Designing a minibinder against [ribosomal protein bS18]-alanine N-acetyltransferase

The surface covered by our binder ran from a helix bearing both greasy and acidic side chains, across several strands, to loops rich in aromatic rings. It belonged to the [ribosomal protein bS18]-alanine N-acetyltransferase of Pseudomonadota.

The target sequence was: MAWRVRAMQADDLDAVTFNEQAAYPFPWSRGIFEDCLQFGYPSWVAESENGDIAGHAVMTLAVGEGHILNVCAHPHFQGMGLGRCLLNTLVDHAEGEAAQRMFLEVRASNHAAIQLYRSAGFEEVGVRRGYYPDDDGREDAVVLCRELKTPVAY

Our starting minibinder, 66 residues long, was: MFEKFDKVIEKLANGEEVTEEEMKEALDEFRDEGYSASSFLNEAYDKLPRERFKKMLHKYARFFVQ

Predicted complex (target, then binder):
């Protein structure tokens, strides 16, 4: 399966919202995605060969720093390289804009996502206690960071 | 009951400064009730004028990671 990642557009928002609702117990609303587009936040969709939208990603980029806000793959397409394609696109965009580093948060229990991020050069830099809801309370987030332009220091 | 959330929303709507600690405490009200940062974001979207919501999201984006 080859994925095509392209800029998100307003016409994508029905599919984006559908995928978001399928992937998360607390999905972003359509209005949040509309505002991200209007605000100029880098926003992307991943298309299958048939043109179906299978995932999306949103980030902010300011003052030399990128923050990944949302990386979503519809549950039926997980494990098929979609997350990596989206992540590579976000990193490439941030590098093209001369950002110095990127940050994200991820559930401490999401070992597959953590491994994906580590394989892409992200490293753990912190923990946010109780950042995510859980059935019996709250779950910590691991904060990951990737340096995009490393000063030469030995 | 979200008293700290209501205070943060009032300050944001009036253009007043909200500290990171105030934002975290308001988010923790939602989390303590089993809701998420995205729940907070959706509620703030509904309650704030567009420009105030934009400023909140831009300044505090790292608090709203899905």

Every structure and every effect on binding here came from computation, not from an experiment.

The binder's third and fourth helices lay against the target around I32 and F39, its second helix faced target R138, and its tail reached target L69 and Y131. Each mutant was made from the best design so far, which we called the reference, and compared with it.

1. We began with Y45→R, in the binder's third helix, where the tyrosine had rested against target G31, I32 and D35. The model said that the mutation strengthened the interface, and the mutant became the reference. The arginine let go of I32 but formed salt bridges with target E34 and D35, so a positive charge probably suited this acidic stretch better than a ring did.

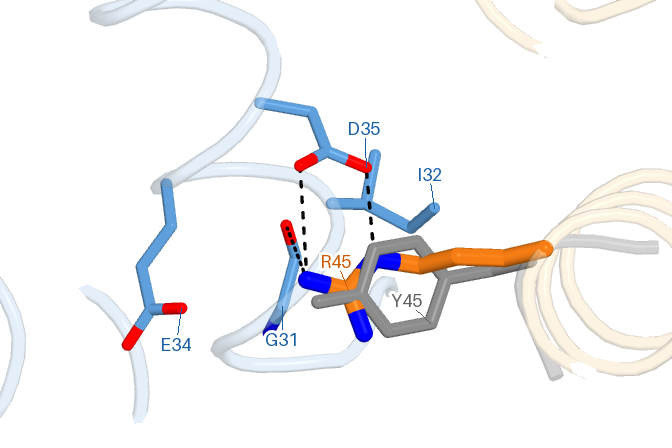
Y45→R beside target G31, I32, E34 and D35, with the old side chain gray, the new one orange and target residues blue. Here and below, any dashes link polar atoms that lie close in one sampled model; a bond that most other predictions lack is treated as absent in the text.

2. Next came G34→E with R62→L. The loop glycine had grazed target F26 and P133, while the fourth-helix arginine had touched target H67, near the like-charged R128. This mutant was predicted to bind about as strongly as the reference, which stayed. The leucine still touched H67, and its backbone hydrogen bond moved from target Y131 to R128. Any relief of repulsion may have been offset, as binder V65 lost its packing against Y131.

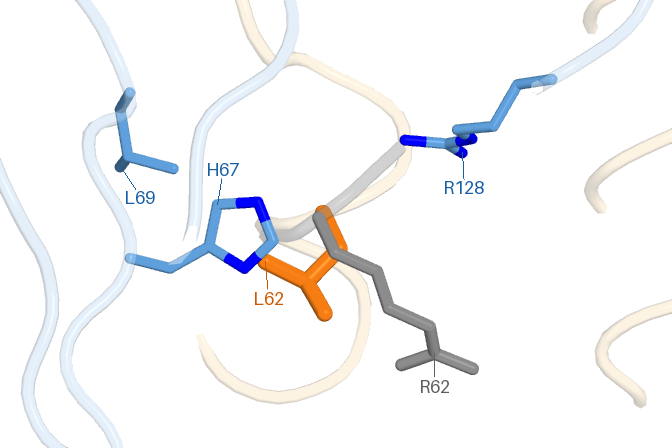
R62→L with target H67, L69 and R128.

3. This mutant combined D32→E, in the second helix, with V65→N, in the tail. The aspartate had paired with target R138, and the valine had nestled against target L69, E105 and Y131. Relative to the reference, computed binding deteriorated sharply. The salt bridge disappeared, and the asparagine hydrogen-bonded to E105 and Y131. Burying a polar amide may have cost more than those bonds repaid, though this mutant alone could not separate the mutations.

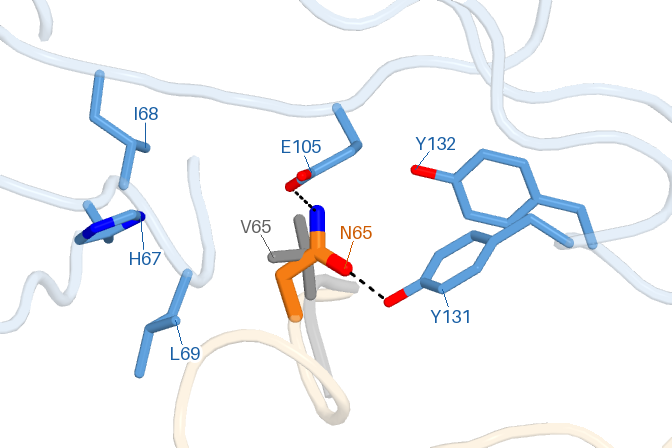
V65→N among target H67, I68, L69, E105, Y131 and Y132.

4. R31→I replaced a second-helix arginine that had leaned on target Y131 and R138 and hydrogen-bonded to the Y131 backbone. For this binder, the mutation was roughly neutral for predicted binding, and it was not kept. Isoleucine touched both neighbours, so losing the hydrogen bond perhaps balanced removing a positive charge beside R138.

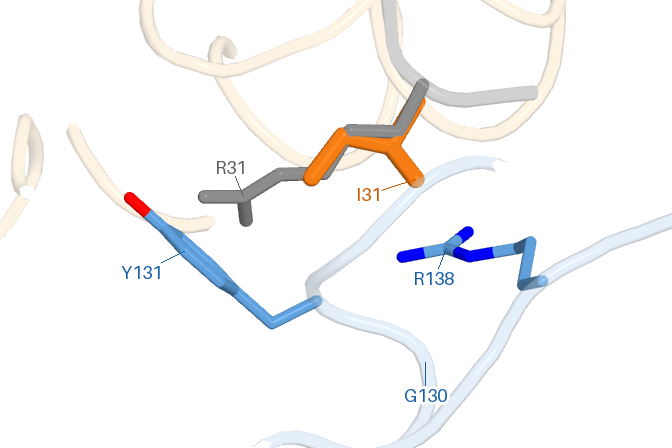
R31→I with target G130, Y131 and R138.

5. In the fourth helix, K54→M changed a lysine that had lain against target F39. Its effect on modelled binding was to reduce it. The methionine reached target D35 and Y41 as well as F39, but binder R45 lost its packing against D35. Removing a positive charge near an acidic surface may have outweighed the added contact.

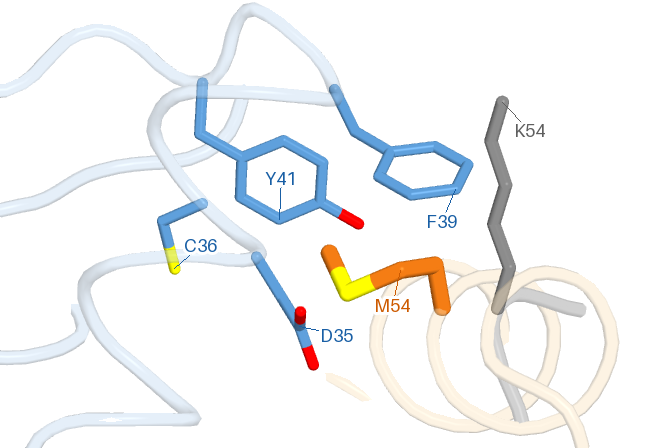
K54→M beside target D35, C36, F39 and Y41.

6. R31→G took away the whole side chain that had met target Y131 and R138. Our model estimated that binding hardly changed, and the reference stood. The glycine only brushed R138, while binder A37 came against Y131. The arginine seemed dispensable in this design, perhaps because nearby residues compensated.

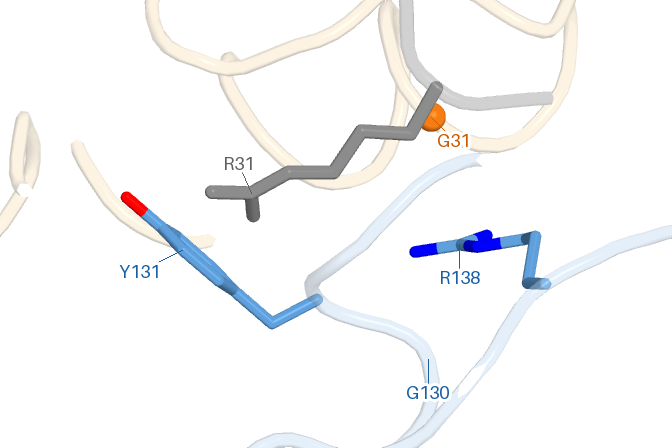
R31→G with target G130, Y131 and R138.

7. L41→D put an acid in the third helix, where leucine had touched target I32. The model said that this greatly weakened the interface. It could not place the binder reliably, so there were no new contacts to read. A plausible cause was the cost of stripping water from a charge at a hydrophobic site.

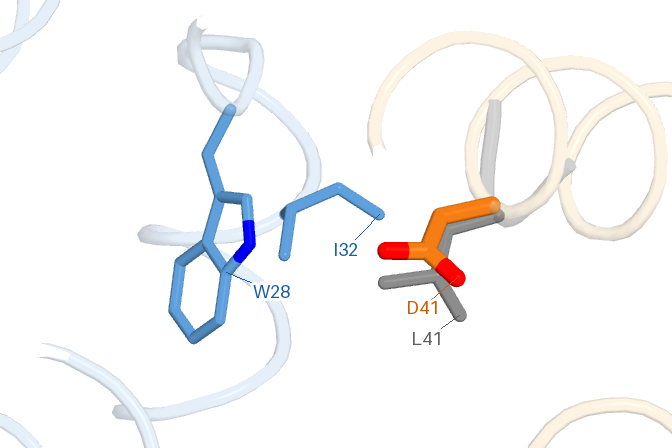
L41→D, with the mutant laid onto the earlier design's pose, beside target W28 and I32.

8. D32→E now appeared alone, again altering a salt-bridge partner of target R138. The mutant was expected to bind about as strongly as the reference, and was not adopted. Both this position and binder D28 lost their bridges to R138, although the backbone of binder Y35 gained a hydrogen bond to it. That tolerance pointed to V65→N, alone or in combination, as the trouble in mutant 3.

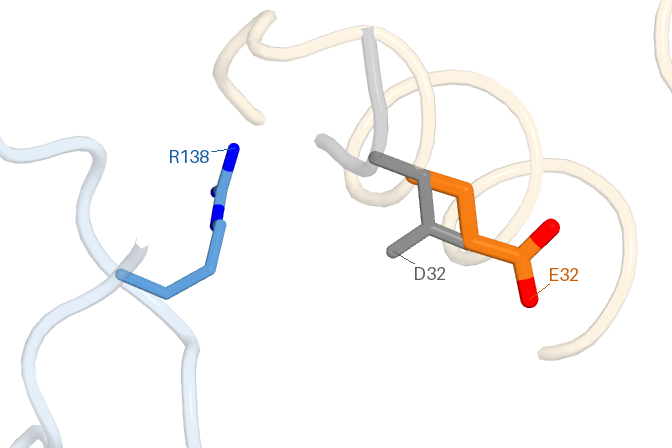
D32→E with target R138.

9. Q66→I changed the binder's terminal residue. The glutamine had hydrogen-bonded to target E20 and the backbones of F26 and L69, while fitting against Y24, W28 and N70. Against the reference, predicted binding deteriorated severely. Of those partners, isoleucine retained only Y24, which suggested that the site depended on an amide's hydrogen bonds and unbranched reach.

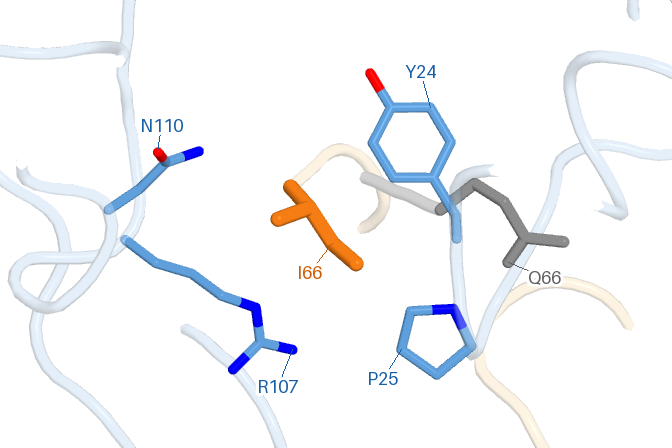
Q66→I, with the old binder laid onto the new pose, near target Y24, P25, R107 and N110.

10. G34→F arrived together with S38→W. The glycine had skimmed target F26 and P133; the serine, in the third helix, had touched target W28 and hydrogen-bonded to the P27 backbone. For this binder, the pair greatly hindered modelled binding. The phenylalanine found no stable partner, while the tryptophan met target F26 and W28. Either a strained loop or an oversized ring could have been responsible.

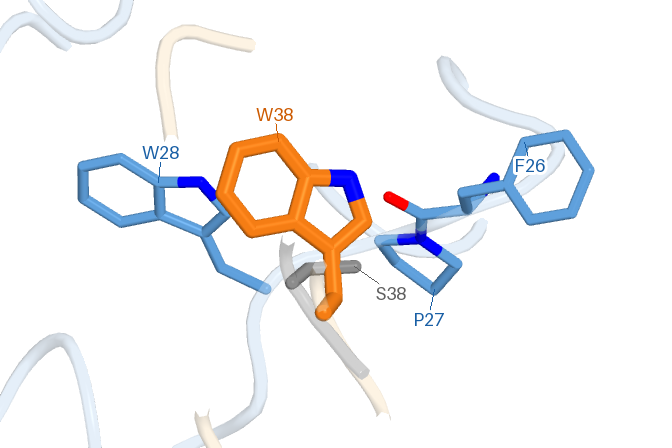
S38→W beside target F26, P27 and W28.

11. F64→Y added a hydroxyl to a tail residue that had made only glancing contact with target W28 and Y131. What it did to computed binding was reduce it, by a large margin. The tyrosine touched the same residues just as lightly, so the contacts did not explain the loss.

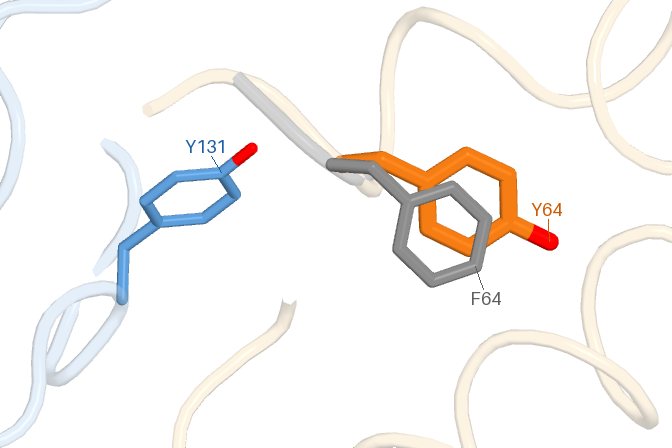
F64→Y with target Y131.

12. L57→F enlarged a fourth-helix residue that had sat against target F39 and Y41. Our model estimated that the mutation boosted binding, and it joined R45 in the reference. The phenylalanine kept both aromatic neighbours and also reached target C36, probably filling this hydrophobic patch more completely.

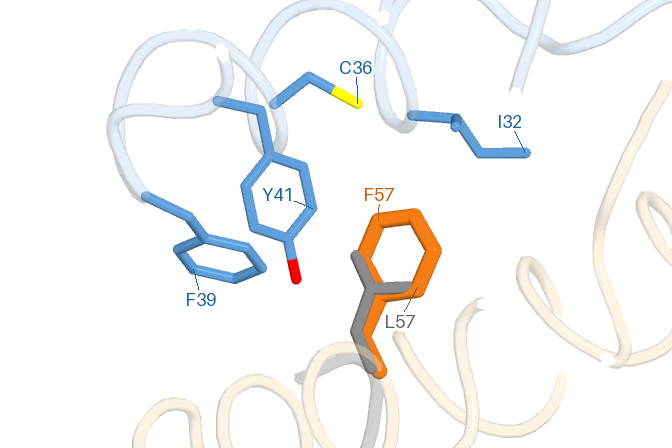
L57→F among target I32, C36, F39 and Y41.

13. G34→A added a methyl group to the binder loop at the edge of target F26 and P133. The model said that the interface weakened. Alanine made the same faint contacts, while hydrogen bonds shifted along the binder's third helix and R45 lost its packing against target D35. The loop may have been disturbed, but glutamate had been tolerated here in mutant 2, so the cause remained uncertain.

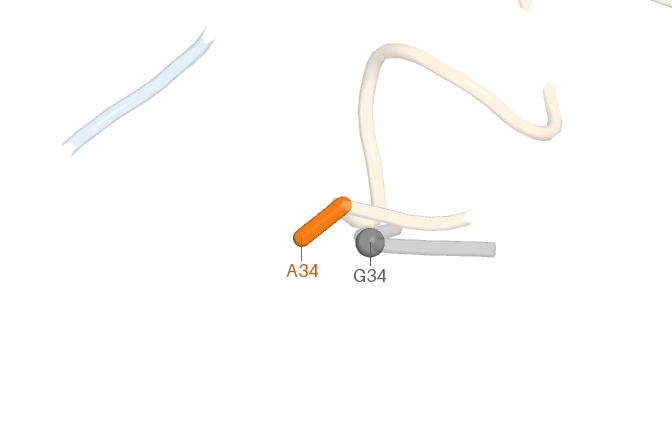
G34→A, with no target residue close enough to be drawn.

14. R31→I returned, now in the reference carrying F57, where the arginine still met target Y131 and R138. This mutant was predicted to bind less strongly than the reference. As before, isoleucine kept both neighbours without the hydrogen bond, but this time binder H58 also lost its backbone bond to target Y41. The mutation's effect apparently depended on the rest of the design.

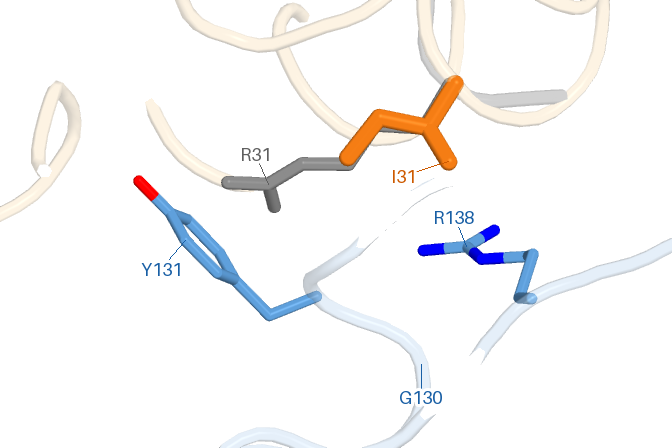
R31→I beside target G130, Y131 and R138.

15. H58→T changed that fourth-helix histidine, whose backbone had hydrogen-bonded to target Y41. Relative to the reference, computed binding improved, and the mutation was carried forward. Threonine kept the backbone bond and added one from its side chain to Y41, while binder F57 gained contact with target I32. A short side chain with a hydroxyl seemed well matched to this tyrosine.

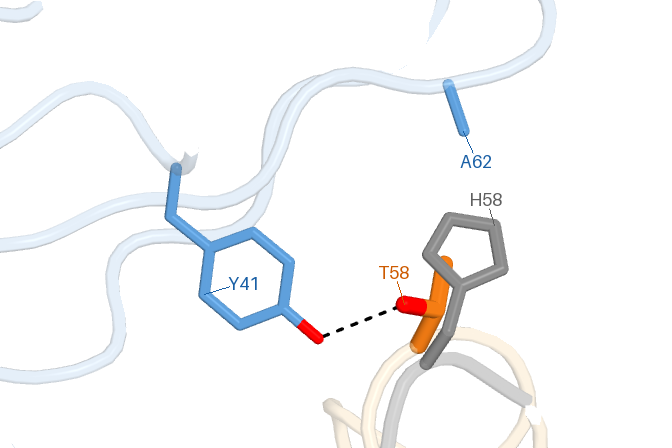
H58→T with target Y41 and A62.

16. F53→H, also in the fourth helix, replaced a ring that had pressed against target D35 and F39. For this binder, the mutation hindered predicted binding. Histidine stayed against F39 and hydrogen-bonded to D35, but that bond probably did not make up for the larger, greasier ring.

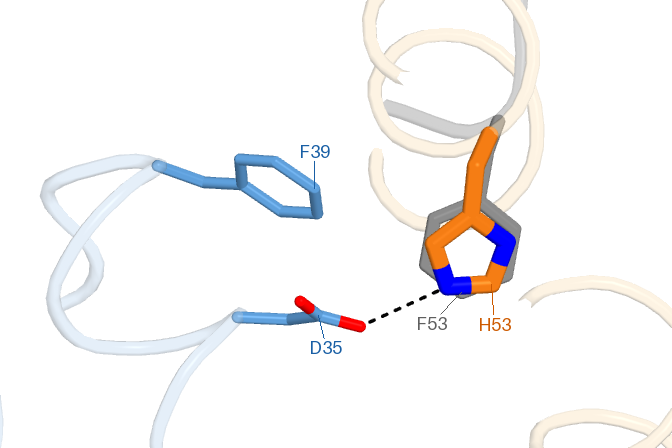
F53→H beside target D35 and F39.

17. S38→F and N42→D came together in the third helix. The serine had contacted target W28 and the P27 backbone, and the asparagine had hydrogen-bonded to target S29. What the pair did to modelled binding was improve it, and both were kept. Phenylalanine gave up the backbone bond but settled against target F26, W28 and I32, while aspartate preserved the bond to S29. Better hydrophobic packing was a plausible reason, though neither mutation was tested alone.

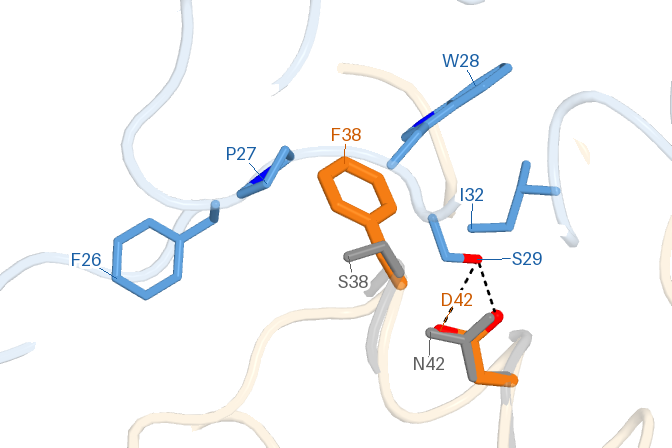
S38→F and N42→D with target F26, P27, W28, S29 and I32.

That mutant was the best design overall. It carried S38→F, N42→D, Y45→R, L57→F and H58→T, and was predicted to bind far better than the starting design, through a confidently modelled interface.

Its sequence was: MFEKFDKVIEKLANGEEVTEEEMKEALDEFRDEGYSAFSFLDEARDKLPRERFKKMFTKYARFFVQ

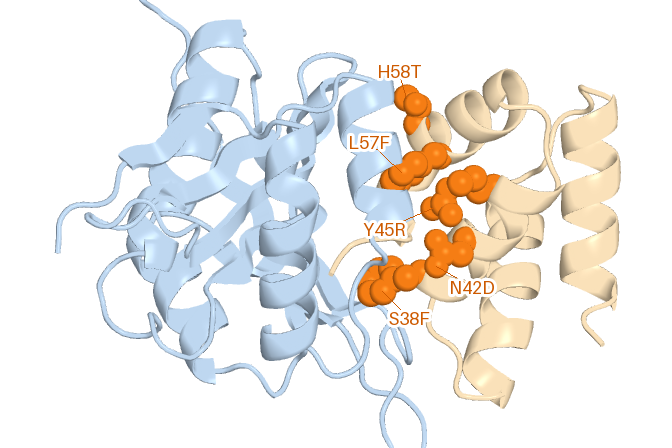
The whole final complex, with the target pale blue, the binder pale orange and side chains that differ from the start as orange spheres.

So what did this target want from a binder? The predictions favored hydrophobic cover for target I32, C36 and F39, supplied by binder L41, F53 and F57. Around that core they favored matched polar groups: arginine at binder position 45 facing target D35, lysine over methionine at 54, and threonine at 58 for target Y41. They also favored phenylalanine at 38, against target F26 and W28, together with aspartate at 42, beside target S29. In the binder's tail, they favored keeping F64, the nonpolar V65 and the hydrogen-bonding Q66. Binder positions 31, 32 and 62 were more forgiving, though no mutant there brought a predicted gain, and isoleucine at 31 was costly in one setting.

The predictions argued most strongly against an acid at binder position 41, the tail substitutions we saw, and bulky rings placed together at 34 and 38. They also disfavored alanine at 34 and histidine at 53, where a new hydrogen bond appeared to be a poor trade for hydrophobic packing.